Side-chain replacements in a minibinder against a Phd_YefM antitoxin

The starting design was a 65-residue minibinder that lay against the C-terminal region of a Phd_YefM antitoxin, part of a type II toxin-antitoxin system from Actinomycetes. Nothing was measured at the bench, and all structures and outcomes described here came from computational prediction.

Target sequence: MKFSDLSRDSKAVAAAADRGPVTITRRDGDELVLMRKAEADADRAGLALAAQIVAVAVSDWPSSFAARLHEPFPWMIFLSDAEQEAFADELVRTARACASVAQFEPLSTVIHAWMSTAQAKAAGWDRTEYVWLDEQVEVERPDGGE

Starting binder sequence: SVDALVAIAKRLAGDRAKEVEYSHAYELDGNTYVVFIKKKTGNRLIFIFDSNMQPVDIEALKKRR

Modelled complex:
């Protein structure tokens, strides 16, 4: 699409951008891309996350991968040792799956869920008694002839 | 996602997670209720999460209404 189409046919340009990234050509400048903000934000988040994983993977090898993940994810300190290993494993498996289909929202979800776990543990929710419906008891009463 | 909330609830339950099975989830007033069933008794255990995947105390919900 040409840059002039933004003013001459804005509805068609917006509809095209809703279906996927649209390249906007200009006579006197570099090409532009018009895309949904949510898509651009997800792509940026995915790239930032991929860079973090690479940085951890190339870090000094005297420590485990899970231990090195504390730099980008310092909230891991509130997780147990077993939970830290589970997070590291799920992070890698999910990252590989996301890369295979070029969809990174699942990776963001995994990270958010583990961070939410760590936040809740820091606030003491792993030690808080939730309200339970401990019994489903139907009590049969005799006739009111007492 | 519900799967993420189920995972969070099980982590917060710790060893008690072995005593329950996931049953279902539903949304009410912007919160997600994740229902587990105790294997031995059939009783329900309910975890409540807000839109940020953070636990919500049912007593705090009652006081705010």
């Amino acid at each position: 699409m040409k840059f002039s189409d933004l003013s001459r046919d804005s509805k068609a340009v917006a509809a095209a951008a809703d279906r996927g990234p649209v390249t906007i050509t200009r006579r006197d400048g570099d090409e532009l891309v018009l895309m949904r903000k949510a898509e651009a934000d997800a792509d940026r988040a995915g790239l930032a996350l991929a860079a973090q994983i690479v940085a951890v993977a190339v870090s000094d090898w005297p420590s485990s991968f899970a231990a090195r993940l504390h730099e980008p994810f310092p909230w891991m300190i509130f997780l147990s040792d077993a939970e830290q290993e589970a997070f590291a494993d799920e992070l890698v498996r999910t990252a590989r799956a996301c890369a295979s289909v070029a969809q990174f929202e699942p990776l963001s979800t995994v990270i958010h869920a583990w961070m939410s776990t760590a936040q809740a543990k820091a606030a003491g929710w792993d030690r808080t008694e939730y309200v339970w419906l401990d019994e489903q008891v139907e009590v049969e009463r005799p006739d009111g002839g007492e | 996602s519900v799967d993420a909330l189920v995972a969070i609830a099980k982590r917060l339950a710790g060893d008690r997670a072995k005593e329950v099975e996931y049953s279902h989830a539903y949304e009410l007033d912007g919160n997600t209720y994740v229902v587990f069933i105790k294997k031995k008794t059939g009783n329900r255990l309910i975890f409540i999460f807000d839109s940020n995947m953070q636990p919500v105390d049912i007593e705090a919900l009652k006081k705010r209404r």

The binder's first helix rested on a target helix, with Ile8 against Ala113, Arg11 against Trp114 and Thr117, and Leu12 against Ala120 and the adjoining Trp125 and Asp126. Arg11 also formed a salt bridge to target Glu90. The binder loop from Asn52 to Pro55 ran along the same helix, from His112 onward. Farther along, binder Arg16 and several strand residues met the target loop spanning Tyr130 to Glu135. Each trial was made from and compared with the best design so far, called the reference.

Trial 1 introduced N43Q in the binder's third strand and left the modelled interaction about as strong as before. Asn43 had hydrogen-bonded to the backbone of target Asp134 and touched Glu135. Glutamine, with the same amide on a longer arm, found no stable partner, and the salt bridge from binder Lys38 to Asp134 also disappeared. These polar contacts apparently contributed little, and the starting design remained the reference.

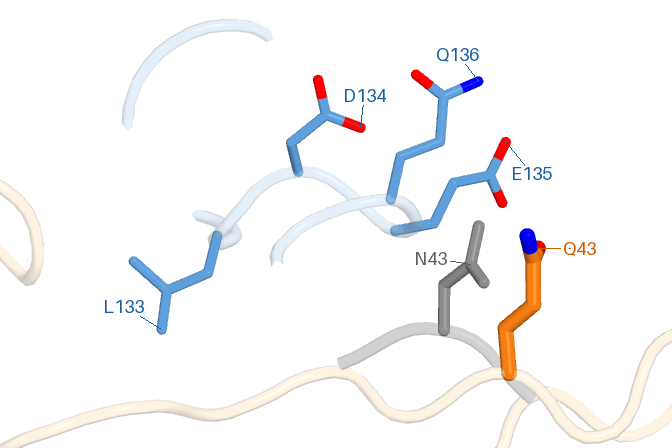
N43Q near target Leu133 to Gln136, with the old side chain in gray, the new one in orange and target residues in blue. These views use one predicted model apiece and draw its polar contacts as dashes; the text follows the consensus of the predictions, so the two can differ.

In trial 2, the replacement D57W in the fourth strand had a positive predicted effect. Tryptophan, like the aspartate before it, only grazed target Trp125. The binder shifted, however, so that its Ile58 settled against Trp125 and Thr128 while its Met53 left His112. Exchanging a charge for a large aromatic ring may have helped indirectly, by seating the strand better against the target loop. This variant became the reference.

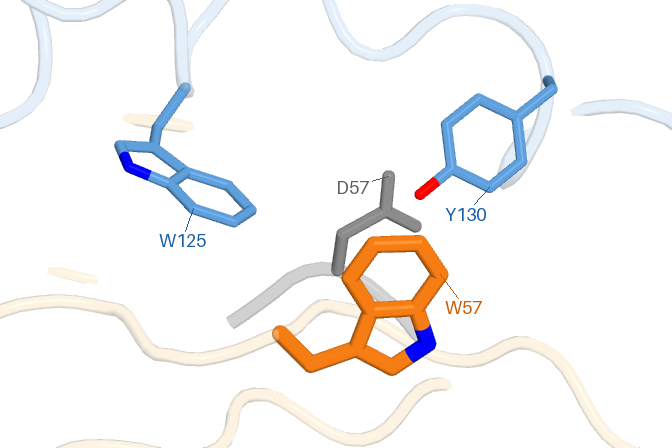
D57W beside target Trp125 and Tyr130.

Trial 3 combined Q54E/A60D, and the modelled interaction became much weaker. Binder Gln54 had hydrogen-bonded to the backbone of target Ser116 and leaned on Gln119, while Ala60, in the fourth strand, lay at the edge of Val131. The variant could not be placed reliably, so its contacts were unknown. Both replacements added negative charge facing an acidic target region, but this trial could not separate their effects. The pair was discarded.

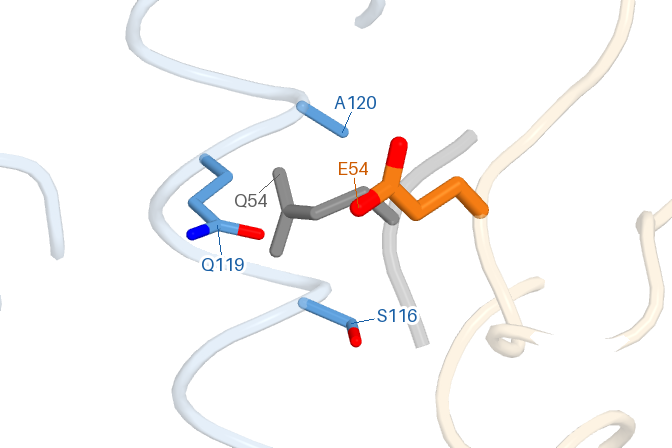
Q54E with target Ser116, Gln119 and Ala120.

A60D alone, in trial 4, had a strongly negative predicted effect. Aspartate made no lasting target contact where alanine had brushed Val131. The binder moved, gaining contacts with target His112 but pulling its Ile58 away from Trp125 and Thr128. A carboxylate is costly to shield from water and was probably ill suited to this partly hydrophobic stretch. The replacement was rejected, and since it sufficed for a large loss, the effect of Q54E remained unknown.

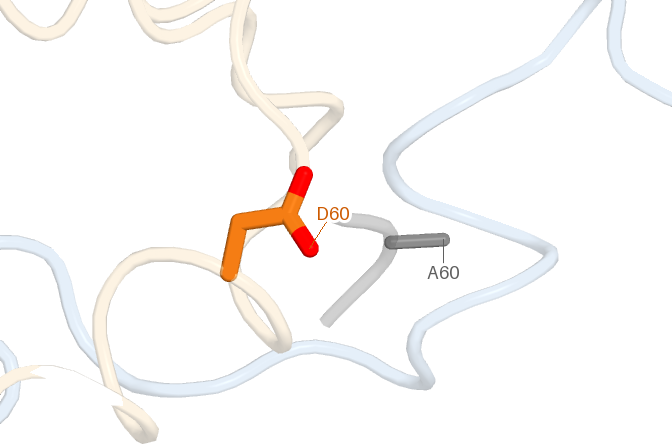
A60D, with the old binder laid onto the new pose and no target residue near enough to draw.

With R16K in the second helix, trial 5 produced no appreciable predicted change. Arginine had rested on target Trp132, whereas lysine rested on Tyr130, and binder Lys38 took up contact with Trp132. Both side chains are long and cationic and can lie along an aromatic ring, which may explain the even exchange. Arg16 was retained.

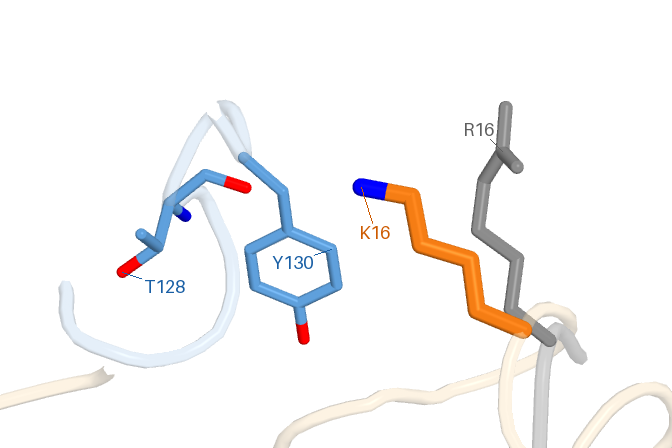
R16K near target Thr128 and Tyr130, with the old binder laid onto the new pose.

The replacement L12V, in trial 6, weakened the modelled interaction. From the first helix, leucine had reached target Ala120, Trp125 and Asp126, but the shorter valine no longer reached Ala120. Binder Ile58 also lost Thr128, and new contacts elsewhere did not compensate. The position seemed to need leucine's length to fill the corner between the target's helix and loop, and leucine stayed.

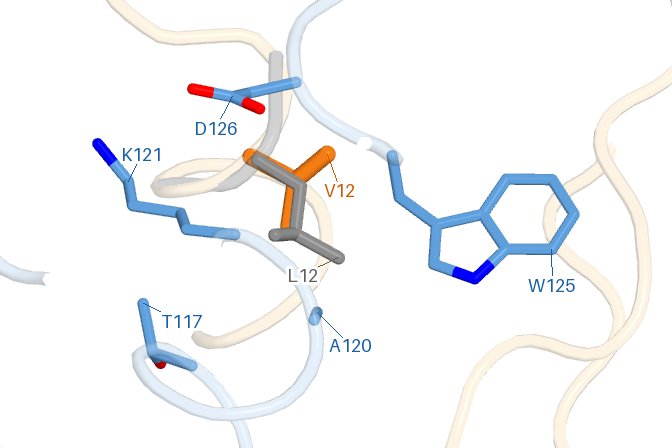
L12V among target Thr117, Ala120, Lys121, Trp125 and Asp126.

Trial 7 tested E19K in the second helix, and the predicted effect was positive. Neither glutamate nor lysine held a steady contact with the target, but nearby binder Arg16 gained a hydrogen bond to the backbone of target Asp126. The charge reversal may have freed Arg16 from attraction to Glu19, or better complemented the acidic target loop. The new reference carried E19K/D57W.

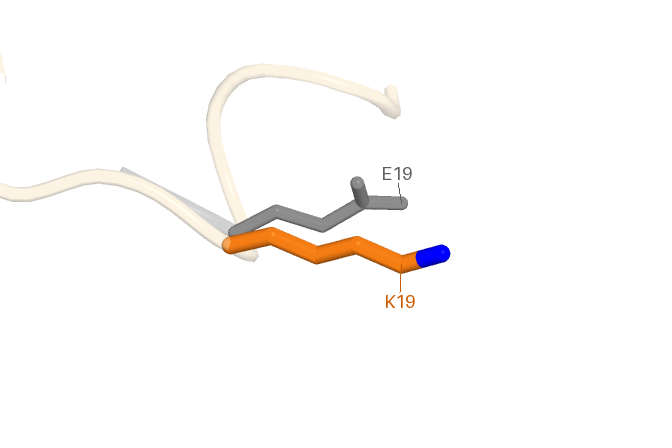
E19K, with the old binder laid onto the new pose and no target residue within drawing range.

In trial 8, K38L in the second strand gave a weaker modelled interaction. Leucine lay against target Trp132 as lysine had, but binder Arg16 lost its hydrogen bonds to the backbone of Asp126 and Thr128. Hydrophobic contact alone thus seemed insufficient, and lysine's charge or reach may have helped hold the target loop in place. Lys38 was kept.

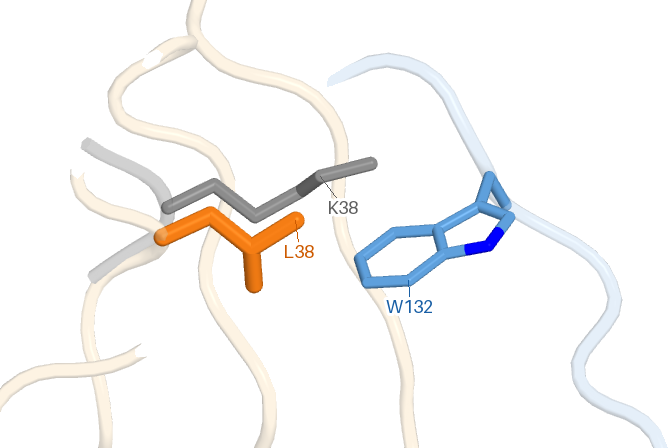
K38L against target Trp132.

For N43I, in trial 9, the predicted effect was sharply negative. Asn43 by now rested on target Trp132, and isoleucine did likewise. Yet binder Arg44 lost its salt bridge to Glu135, Ala60 its backbone pairing with Leu133, and Met53 its contact with Ala113. New contacts from binder Trp57 to the target's tail, Val139 to Arg141, did not make up for this. Since glutamine had been tolerated earlier, the branched, nonpolar side chain was the likely difficulty. The reference was unchanged.

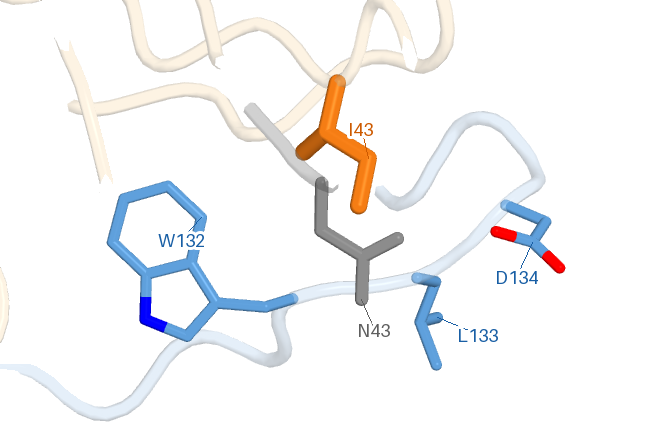
N43I beside target Trp132, Leu133 and Asp134.

Trial 10 joined K38L/L61E and greatly weakened the modelled interaction. Leu38 touched target Trp132 and Leu133, while glutamate in the fourth strand kept only the faint Leu133 contact of Leu61. Binder Lys19 gained a salt bridge to Asp134, but the binder's Arg16, Asn43 and Arg44 lost their links to Tyr130, Trp132 and Glu135, respectively. The loss exceeded that from K38L alone, suggesting that another carboxylate near the acidic loop added to the cost. Neither replacement was kept.

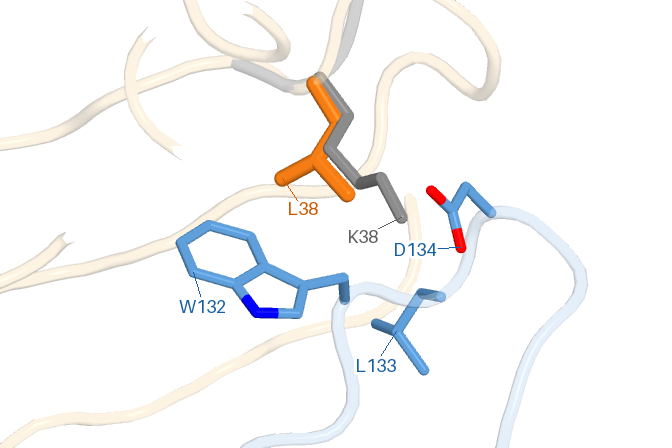
K38L near target Trp132, Leu133 and Asp134, with the old binder laid onto the new pose.

The pair P55Y/V56W, in trial 11, had a large negative predicted effect. Binder Pro55 had nestled against target Ala120 and Trp125, with Val56 just at the edge of Trp125. No dependable arrangement of the complex emerged for the variant. Adjacent bulky rings may have overfilled this corner, although neither could be blamed individually, and both were dropped.

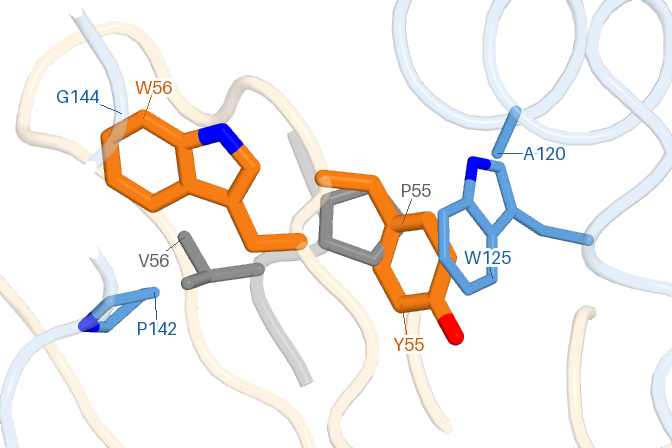
P55Y/V56W with target Ala120, Trp125, Pro142 and Gly144.

Trial 12 applied Q54T/K62I, and the modelled interaction held roughly level. Threonine lost the contacts that binder Gln54 had made with target Ser116 and Gln119. In the binder's terminal loop, Ile62 kept lysine's packing on Trp132 and Leu133 and its backbone pairing with Leu133, and added a backbone hydrogen bond to Glu135. Binder Asn52 also gained one to His112. Gains and losses may have cancelled, or both positions may have been permissive. The reference stood.

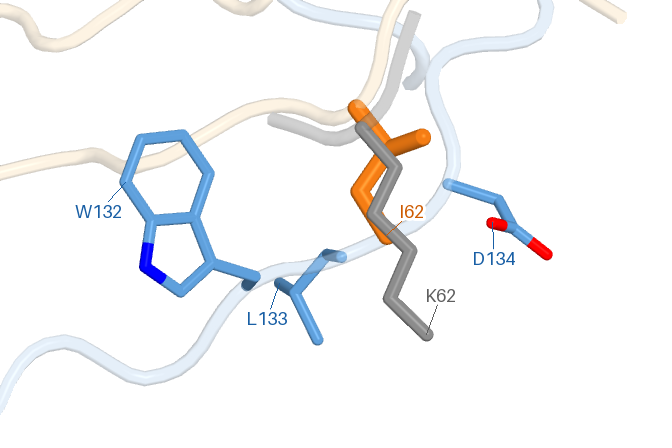
K62I alongside target Trp132, Leu133 and Asp134.

In trial 13, I8F in the first helix made the modelled interaction far weaker. Isoleucine had sat on target Ala113, whereas phenylalanine lay farther along the helix, over Ser116, Thr117 and Ala120. Binder Gln54 lost its hold on Ser116 and Gln119. The ring probably could not fit isoleucine's place and crowded the neighbouring binder loop, so Ile8 was retained.

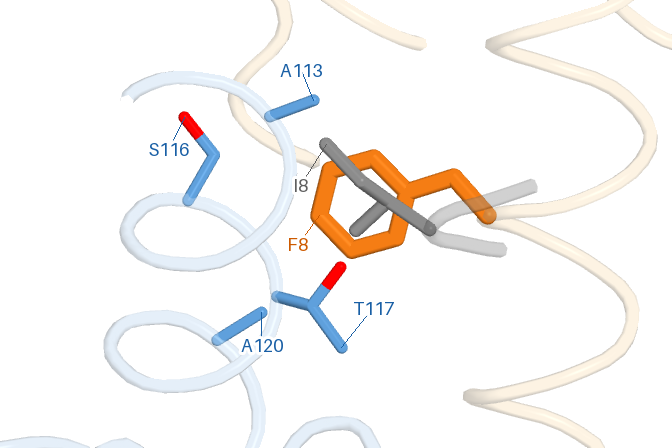
I8F facing target Ala113, Ser116, Thr117 and Ala120.

Trial 14 made the replacement L12Y, with a strongly negative predicted effect. Leucine had fitted against target Ala120, Trp125 and Asp126, but with tyrosine the binder's position was too uncertain to assign contacts. Together with the valine result, this suggested a snug space that a shorter residue underfilled and a large, polar-tipped ring could not enter. Leu12 again stayed.

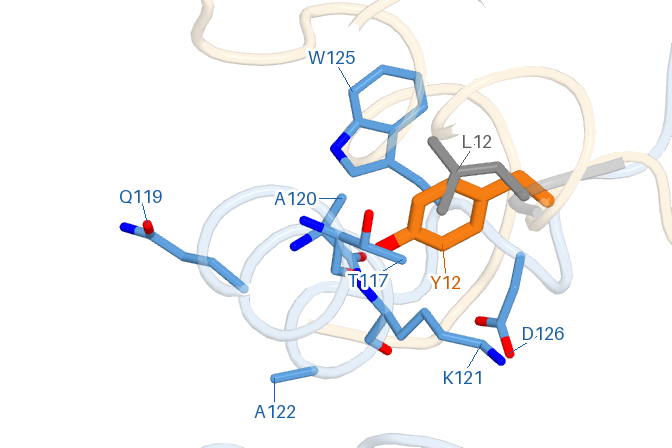
L12Y laid onto the earlier design's pose, among target Thr117, Gln119 to Ala122, Trp125 and Asp126.

With A4F/P55L, trial 15 strengthened the modelled interaction. Near the start of the first helix, Ala4 had scarcely reached target Ala113, whereas phenylalanine covered Thr109, Val110 and Ala113. Leu55 kept proline's contacts with Ala120 and Trp125. Binder Asn52 and Met53 gained hydrogen bonds to His112 and Ser116, respectively, although Gln54 lost its earlier contacts and Leu12 left Trp125. Added hydrophobic coverage and a more adaptable loop were both plausible causes, and the trial did not distinguish them. Both replacements entered the reference.

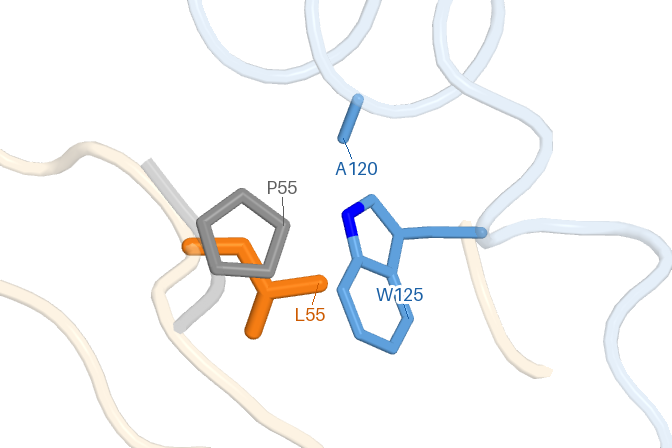
P55L against target Ala120 and Trp125.

Trial 16 paired K38Q/F47L, and the predicted effect was markedly negative. Glutamine only skimmed target Trp132, on which lysine had rested, and leucine in the third strand lost the slight contact of Phe47 with Tyr130. Binder Arg16 no longer hydrogen-bonded to Tyr130, while Trp57 met the target's tail. The result fitted a preference for lysine at position 38, but the loss of the Phe47 ring could also have been responsible. The pair was not adopted.

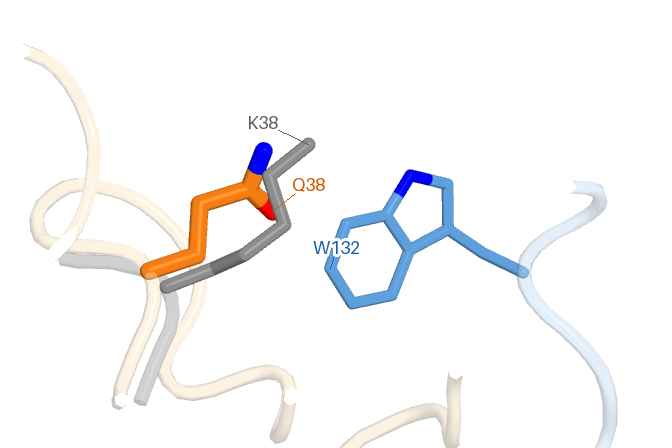
K38Q next to target Trp132.

In trial 17, W57Y left the modelled interaction weaker. Binder Trp57 by this stage packed against target Trp125, and tyrosine did too, while binder Arg64 lost contact with Glu135. The contacts offered little explanation, though the broader indole may have supported the strand better than either tyrosine or the original aspartate. Trp57 was kept.

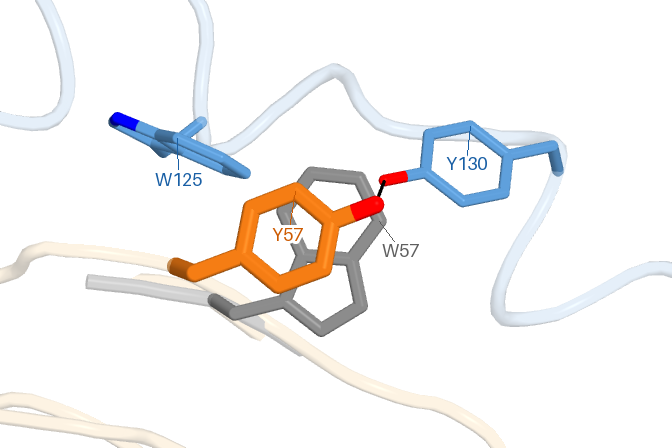
W57Y beside target Trp125 and Tyr130.

The best design overall came from trial 15 and carried A4F/E19K/P55L/D57W. Its modelled interaction was far stronger than that of the starting design, and its interface was predicted with confidence.

Final binder sequence: SVDFLVAIAKRLAGDRAKKVEYSHAYELDGNTYVVFIKKKTGNRLIFIFDSNMQLVWIEALKKRR

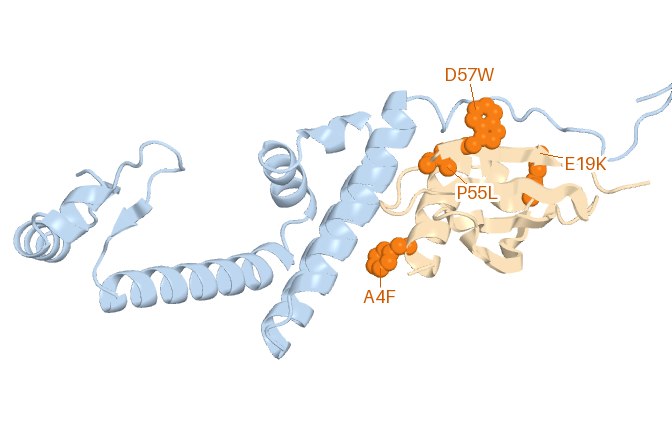
The final complex, with the target in pale blue, the binder in pale orange and the side chains that differ from the start as orange spheres.

Along the target helix and at Trp125, the predictions favored hydrophobic side chains of closely matched size. Binder Ile8 suited Ala113 and Leu12 suited Ala120, with Arg11 lying on Trp114 and Thr117. Phe4 over Thr109 and Val110 and Leu55 against Ala120 and Trp125 were favored as a pair, and tryptophan was the preferred residue of those tried at position 57. Aromatic rings at positions 8 and 12, or at 55 and 56 together, were disfavored, as was shortening Leu12.

Along the target loop, the predictions favored a mix of packing, positive charge and backbone pairing. Binder Arg16 bonded to Asp126, Thr128 and Tyr130, Lys38 and Asn43 rested on Trp132, and Arg44 paired with Glu135, while Lys19 appeared to help without direct contact. Binder Leu45 and Ile58 covered Tyr130, and the backbone at positions 60 and 62 paired with Leu133. The changes to avoid here, according to the predictions, were nonpolar replacements for Lys38 or Asn43 and added negative charge at position 60 and probably 61.